Student: What surface does this minibinder cover on its target, a PemK/MazF family toxin of a type II toxin-antitoxin system from the Terrabacteria group?

Target: MSIDIGGVYRVDFPNRGGGELYGPHYAVVLSDIDPGDHTLLVAPITSKKPGRKYRGGITLNTHKYQHHPRYDKCFVYIRKIQEVDSKRLTFDKVPRLSSDGQPLYDRNGRNLFYKKYTKIYQLDDTDLALLRNKIKQVIPFDW

Starting binder: MKPTIKQLQIRLAFAIFRFQQTKENFKAKIDFAKDNGSSKEEYIAIKKETMKKLKRIQERMIDLMDQIIEAKKAKRNQ

The predicted pose of the binder on its target:
Amino acid sequence: MSIDIGGVYRVDFPNRGGGELYGPHYAVVLSDIDPGDHTLLVAPITSKKPGRKYRGGITLNTHKYQHHPRYDKCFVYIRKIQEVDSKRLTFDKVPRLSSDGQPLYDRNGRNLFYKKYTKIYQLDDTDLALLRNKIKQVIPFDW
Amino acid sequence: MKPTIKQLQIRLAFAIFRFQQTKENFKAKIDFAKDNGSSKEEYIAIKKETMKKLKRIQERMIDLMDQIIEAKKAKRNQ
Repeated sequence: MSIDIGGVYRVDFPNRGGGELYGPHYAVVLSDIDPGDHTLLVAPITSKKPGRKYRGGITLNTHKYQHHPRYDKCFVYIRKIQEVDSKRLTFDKVPRLSSDGQPLYDRNGRNLFYKKYTKIYQLDDTDLALLRNKIKQVIPFDW
Repeated sequence: MKPTIKQLQIRLAFAIFRFQQTKENFKAKIDFAKDNGSSKEEYIAIKKETMKKLKRIQERMIDLMDQIIEAKKAKRNQ
């Protein structure tokens, strides 16, 4: 189970019936996967549309990370940080193989696999520092 | 490749935030259980699982603080 903190992944946010963000979005991973309940902390990303105000987060230059972005800028919503089950992240199932290259099986005869989570891009040190500093501003902890 | 001091500090900040969110989620879980007439055993289970998770996060925070201390020592010896 390998994910990178500061990596951007596709997350299918649950619909909880309110006005909160749901459905597929890119998101920044902020924590390891908890070994006890398989959850992790993510911050959702949305495109910044011209003429709209975005508060409680940081702005990323999409051209820095994407070849043909639809919008020049996107917004990492710190105020909308959620804990999600890791099953919500996009992943490929990769077969586990023996040293001889043969498929491994569980006791029920099913193929063993591991999850390879699909990382879209990685925030650089500059953007990670902006994110950390903004979290400190938005969330009043004794840091 | 080893994380930088800055990266470790960011990871620690996120772990601290997760600790607080877990405490807030506990309160929400208890309130939901009360609203639905849950048994005493259900309250105990919610508390146990929450305490286990808080302990895991706290251990992660301690590990990150130790890594920061060691990284700072290594930088001074350069």

Tutor: It covers a hydrophobic patch, including the target's Leu30, Leu41, Ile81 and Ile135, and an acidic area formed by Asp32, Asp34, Asp37 and Glu83. The binder's first helix lies along the patch, and its second faces the acidic area. All structures and outcomes here are computed, so better and worse describe predictions rather than measured affinities. Each round edits the best design so far, the parent sequence, and is compared with it.

Student: Is predicted binding better after R18T, or not?

Tutor: Not. It's far worse. Arg18, on the first helix, hydrogen-bonds to the target's Ser31, Thr39 and Asp32 backbone, touches Leu41 and forms a salt bridge with Glu83. The variant has no reliable placement on the target, perhaps because threonine is too short to reach these polar partners.

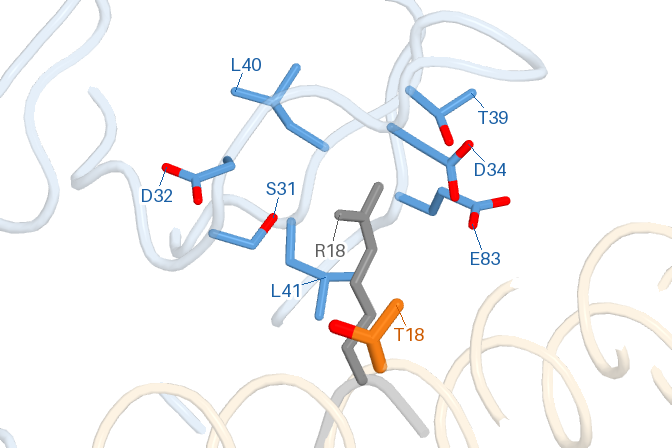
R18T near the target's Ser31, Thr39 and Glu83, with the old side chain gray, the new one orange and target residues blue. In every panel, a dashed line is a polar contact in that particular model; only those that persist from model to model count as bonds in the text.

Student: Is the effect of F14K on modelled affinity positive, negative, or null?

Tutor: Strongly negative. Phe14, also on the first helix, nestles among the target's Ile5, Leu30 and Ile135. With lysine, no dependable complex emerges. Burying a charge among those nonpolar side chains is probably costly.

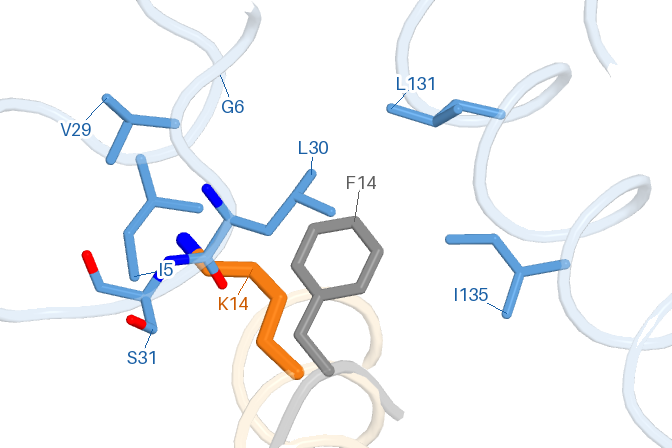
F14K laid onto the parent's pose, with the target's Ile5, Leu30 and Ile135.

Student: Verdict on F14I?

Tutor: Highly detrimental, by prediction. Isoleucine keeps the position hydrophobic, yet the binder's placement is uncertain. Shape seems to matter too: a shorter, branched side chain may not fill the space the ring occupies.

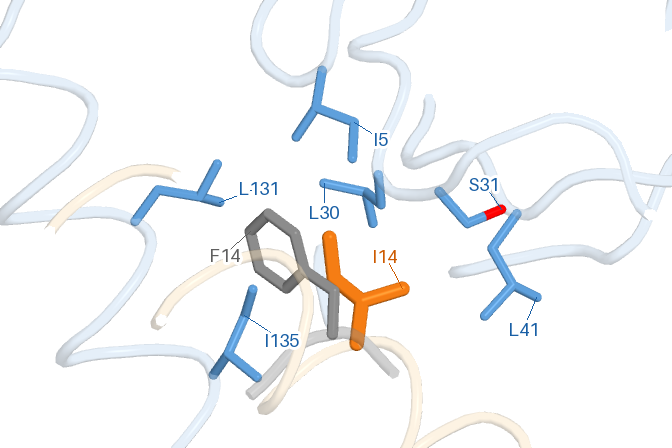
F14I among the target's Ile5, Leu30, Leu41 and Ile135.

Student: Is binding to the target diminished in the F14Y variant?

Tutor: Yes, it is predicted to be greatly diminished. Tyrosine adds only a hydroxyl to the ring, but no convincing arrangement results. The pocket may lack either room or a hydrogen-bond partner for that group.

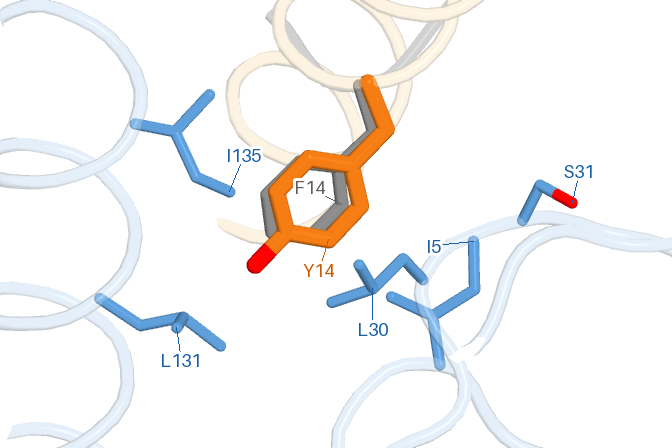
F14Y beside the target's Leu30, Leu131 and Ile135.

Student: Is binding expected to be better after R18K?

Tutor: No, far worse. The positive charge remains, but the binder has no well-defined position. Charge alone apparently cannot replace arginine's contacts, and the geometry of the hydrogen-bonding group may matter more.

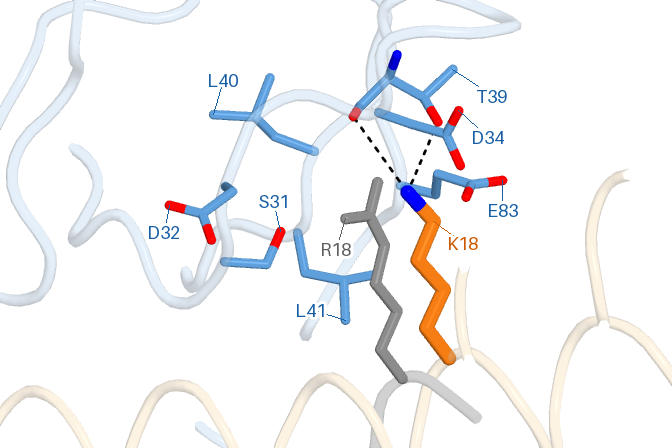
R18K near the target's Ser31, Asp32, Thr39 and Glu83.

Student: What effect does I16E have on computed affinity?

Tutor: A large positive one, and I16E enters the parent sequence. This first-helix position rests against the target's Trp143 both before and after, so the contacts don't explain the gain.

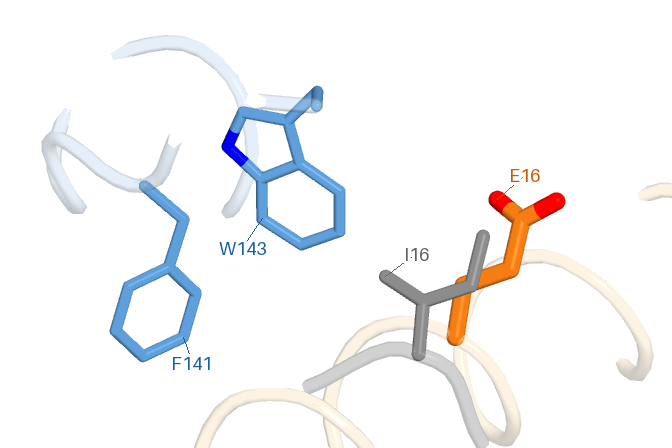
I16E beside the target's Phe141 and Trp143.

Student: What is the verdict on R11Y/F14M/Q20Y?

Tutor: Detrimental in the prediction, so the set is dropped. All three lie on the first helix. Tyr11 keeps arginine's contact with the target's Ile5 and adds Ser31 and Asp32. Met14 retains Leu30 and Ile135 but trades Ile5, Leu128 and Arg132 for Leu41 and Ile81. Tyr20 touches Phe141, as glutamine does. The whole binder shifts, and its Gln7 loses a hydrogen bond to Asp125 while its Gln9 gains one to Arg132. No single edit can be blamed.

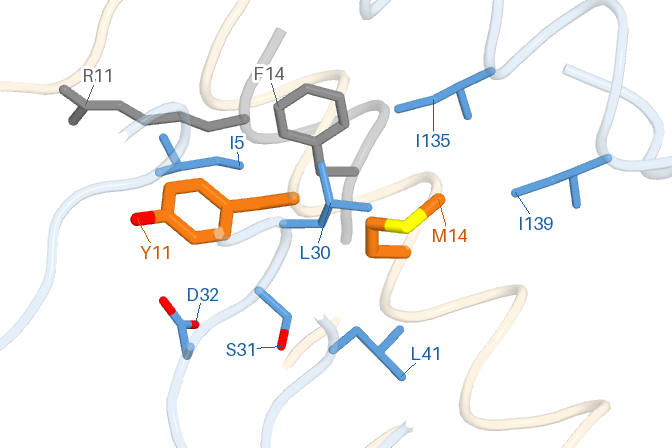
F14M and R11Y with the target's Ile5, Leu30, Asp32 and Ile135.

Student: Does R60T diminish predicted binding?

Tutor: No, it is about the same, and the parent sequence stays. Arg60, on the second helix, forms a salt bridge with the target's Asp32, whereas threonine makes no lasting contact. That bridge appears dispensable.

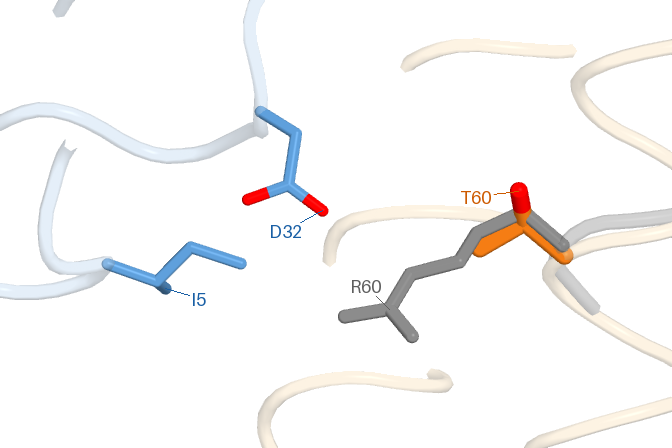
R60T with the target's Ile5 and Asp32.

Student: Is modelled binding better after R56L, or not?

Tutor: Not. It's much worse. Arg56, a turn away on the same helix, pairs with the target's Asp34 and lies against Pro35 and Gly36. The leucine variant cannot be placed reliably, which suggests that this acidic loop needs a long, charged partner here.

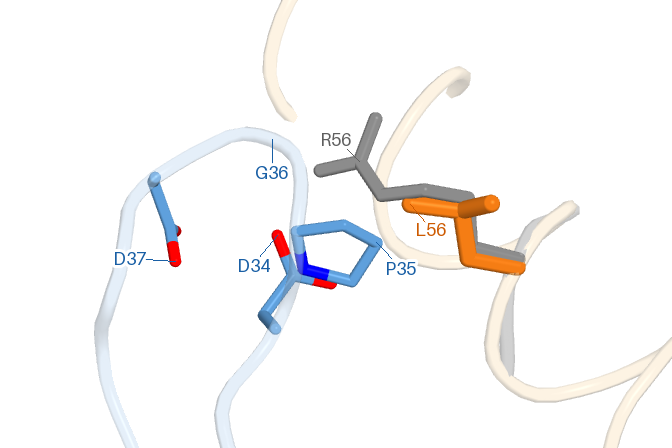
R56L laid onto the parent's pose, by the target's Asp34, Pro35 and Gly36.

Student: Is the effect of F17A positive, negative, or null?

Tutor: Sharply negative for predicted affinity. From the first helix, Phe17 reaches the target's Leu41, Ile81, Ile135, Ile139, Phe141 and Trp143. Alanine yields no trustworthy complex, presumably because a methyl group leaves much of that hydrophobic space empty.

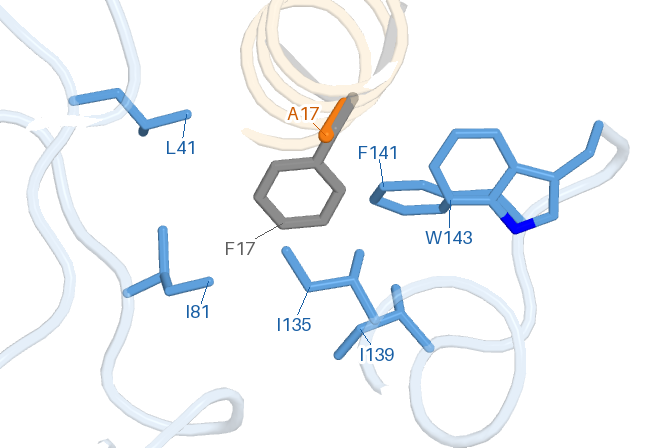
F17A laid onto the parent's pose, among the target's Leu41, Ile81, Ile139 and Phe141.

Student: Verdict on Q20Y alone?

Tutor: Beneficial, as modelled, and it joins I16E in the parent sequence. Gln20 touches the target's Phe141, while Tyr20 also reaches Ile139, probably covering more nonpolar surface with its ring. This suggests that the earlier triple's loss involves R11Y, F14M or the combination.

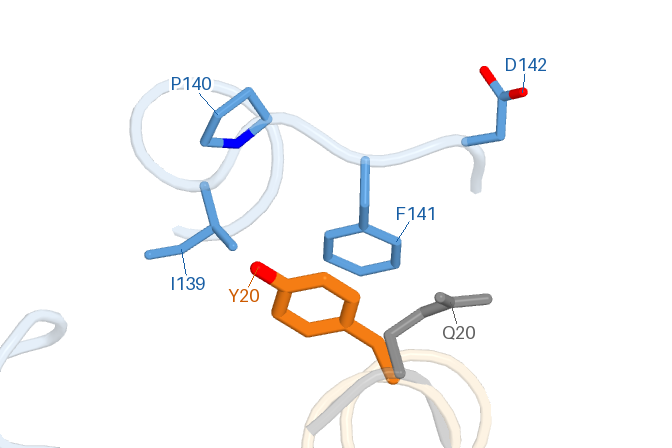
Q20Y beside the target's Ile139, Pro140 and Phe141.

Student: Is binding diminished in the K53L variant?

Tutor: Yes, severely, according to the prediction. Lys53, on the second helix, forms salt bridges with the target's Asp37 and Glu83 and a hydrogen bond with Thr39. Leucine can make none of these, which likely explains why no clear binding arrangement appears.

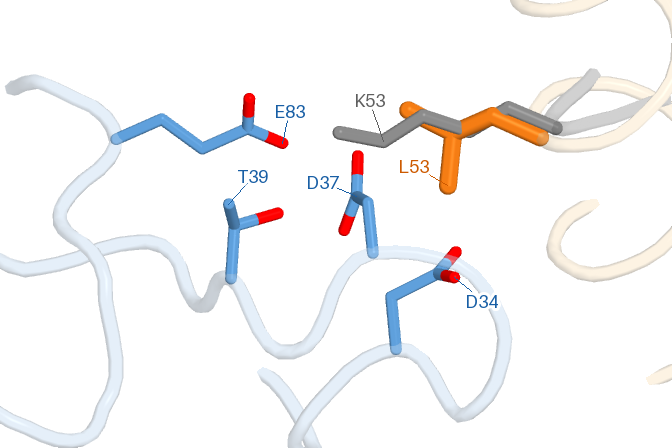
K53L laid onto the parent's pose, near the target's Asp37, Thr39 and Glu83.

Student: Is computed binding better after A13F/R18Q/K53H?

Tutor: No, it's far worse. On the first helix, Ala13 touches only the target's Arg132, and Phe13 adds Ile135, Lys136 and Trp143. However, Gln18 merely rests against Ser31 and Leu41, and His53 against Asp34. Both positions lose their salt bridges and hydrogen bonds, and the binder's Gln7 lets go of Asp125. Those losses may outweigh the added packing, though the edits aren't separated here.

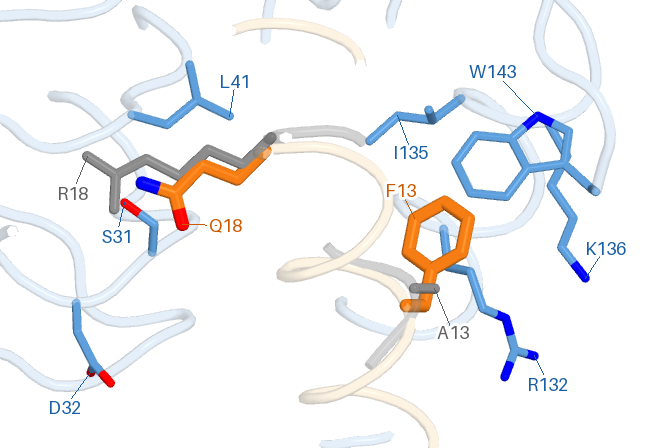
R18Q and A13F with the target's Ser31, Leu41, Arg132 and Trp143.

Student: What effect does F14Y have on the current parent sequence?

Tutor: Again a strongly negative one on expected affinity. Phe14 now contacts the target's Ile5, Leu30, Leu128, Leu131, Arg132 and Ile135, and tyrosine leaves the placement unresolved. The gains elsewhere don't seem to make the hydroxyl tolerable.

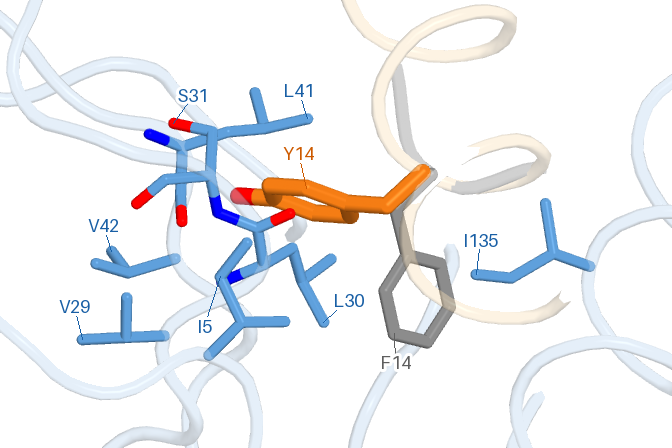
F14Y laid onto the parent's pose, with the target's Ile5, Leu30, Leu41 and Ile135.

Student: And the verdict on R18H?

Tutor: Predicted to be beneficial, so it is carried forward. His18 gives up arginine's bonds to the target's Ser31, Asp32 and Thr39, but stays against Leu41 and hydrogen-bonds to Glu83. The binder's Asn25 also bonds to Glu83, while its Arg11 leaves Ile5. Arginine's full network is evidently not required. Histidine and arginine both carry flat, nitrogen-bearing groups, which may fit between Leu41 and Glu83 in a way that threonine, lysine and glutamine do not, although those appear in earlier parent sequences.

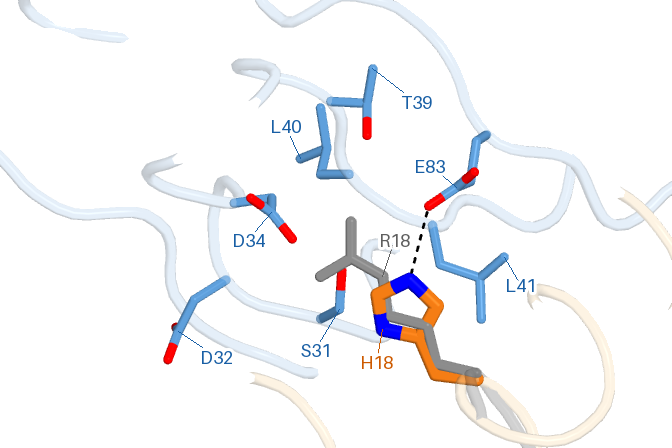
R18H near the target's Thr39, Leu41 and Glu83.

Student: Is predicted binding diminished with A13T/Q21L/R60K?

Tutor: No, it is enhanced, and all three enter the parent sequence. Thr13 keeps alanine's contacts with the target's Arg132 and Trp143, adding a hydrogen bond to Arg132 and contact with Lys136. On the first helix, Leu21 settles against Ile81, which glutamine only grazes. Lys60 just brushes Asp32, without arginine's salt bridge. Elsewhere, the binder's Arg11 regains Ile5, while Phe14 loses Arg132, Phe17 loses Trp143 and Asn25 loses its bond to Glu83. The new contacts at 13 and 21 plausibly help, but the credit belongs to the set.

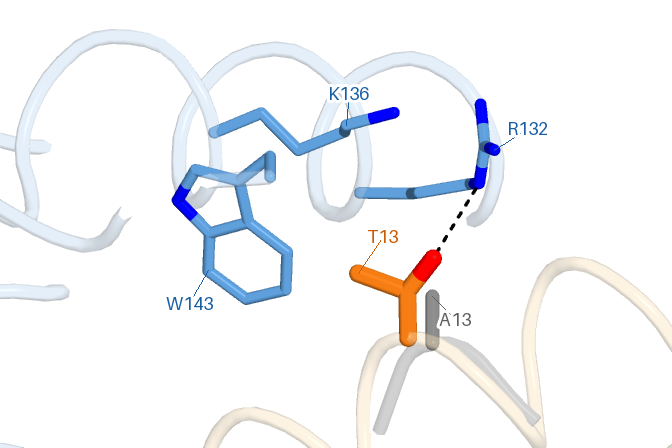
A13T beside the target's Arg132, Lys136 and Trp143.

Student: Is binding better after Q7Y/F17L/N25Y, or not?

Tutor: Not better; it is essentially unchanged in the prediction, so these first-helix edits are left behind. Tyr7 exchanges glutamine's hydrogen bond to the target's Asp125 for one to the Ile5 backbone, and touches Leu128. Leu17 meets the same hydrophobic residues as phenylalanine, and Tyr25 leans on Glu83, which asparagine hardly reaches. The binder's Tyr20 also gains a bond to the Pro140 backbone. Leucine seems large enough at 17, unlike alanine, though the other edits could mask a cost.

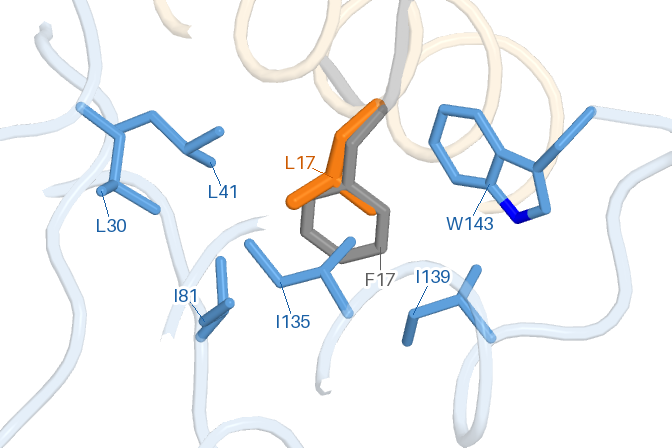
F17L among the target's Leu41, Ile81, Ile135 and Ile139.

Student: Is the effect of I10V on modelled affinity positive, negative, or null?

Tutor: About null, and the parent sequence stands. Ile10, on the first helix, contacts the target's Leu128, Ala129 and Arg132. Valine loses Ala129, while the binder's Gln9 gains a backbone hydrogen bond with Arg132. A slightly smaller hydrophobic residue appears adequate.

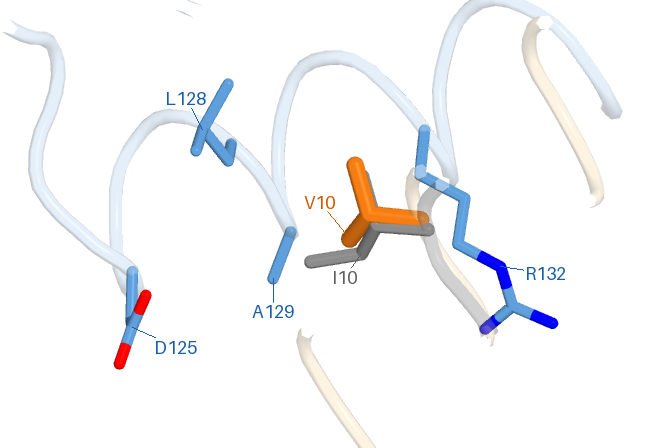
I10V with the target's Leu128, Ala129 and Arg132.

Student: Which design is best overall?

Tutor: The one carrying A13T/I16E/R18H/Q20Y/Q21L/R60K. It is predicted to bind far better than the starting binder, and its interface is modelled with confidence.

Final binder: MKPTIKQLQIRLTFAEFHFYLTKENFKAKIDFAKDNGSSKEEYIAIKKETMKKLKRIQEKMIDLMDQIIEAKKAKRNQ

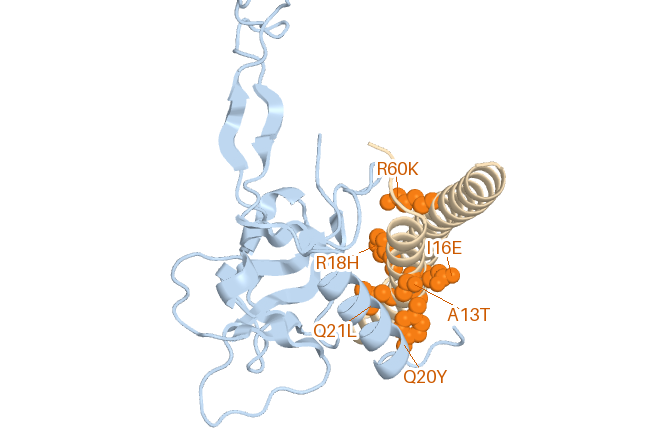
The final complex, with the target pale blue, the binder pale orange and side chains that differ from the start as orange spheres.

Student: So what does this target want from a binder?

Tutor: The predictions favor a first helix that fills the hydrophobic patch, with phenylalanine at 14, a bulky nonpolar residue at 17 and tyrosine at 20 over the target's Ile139 and Phe141. At 18 they favor a side chain that both touches Leu41 and bonds to Glu83, with histidine ahead of arginine. Glutamate is strongly preferred to isoleucine at 16, for unclear reasons, and Thr13 and Leu21 are supported only as part of a set. On the second helix, they favor the positive charges of Lys53 and Arg56 facing the target's Asp34, Asp37 and Glu83, while binder positions 10 and 60 allow some latitude. They argue against lysine, isoleucine or tyrosine at 14, alanine at 17, threonine or lysine at 18, and leucine in place of the charge at 53 or 56.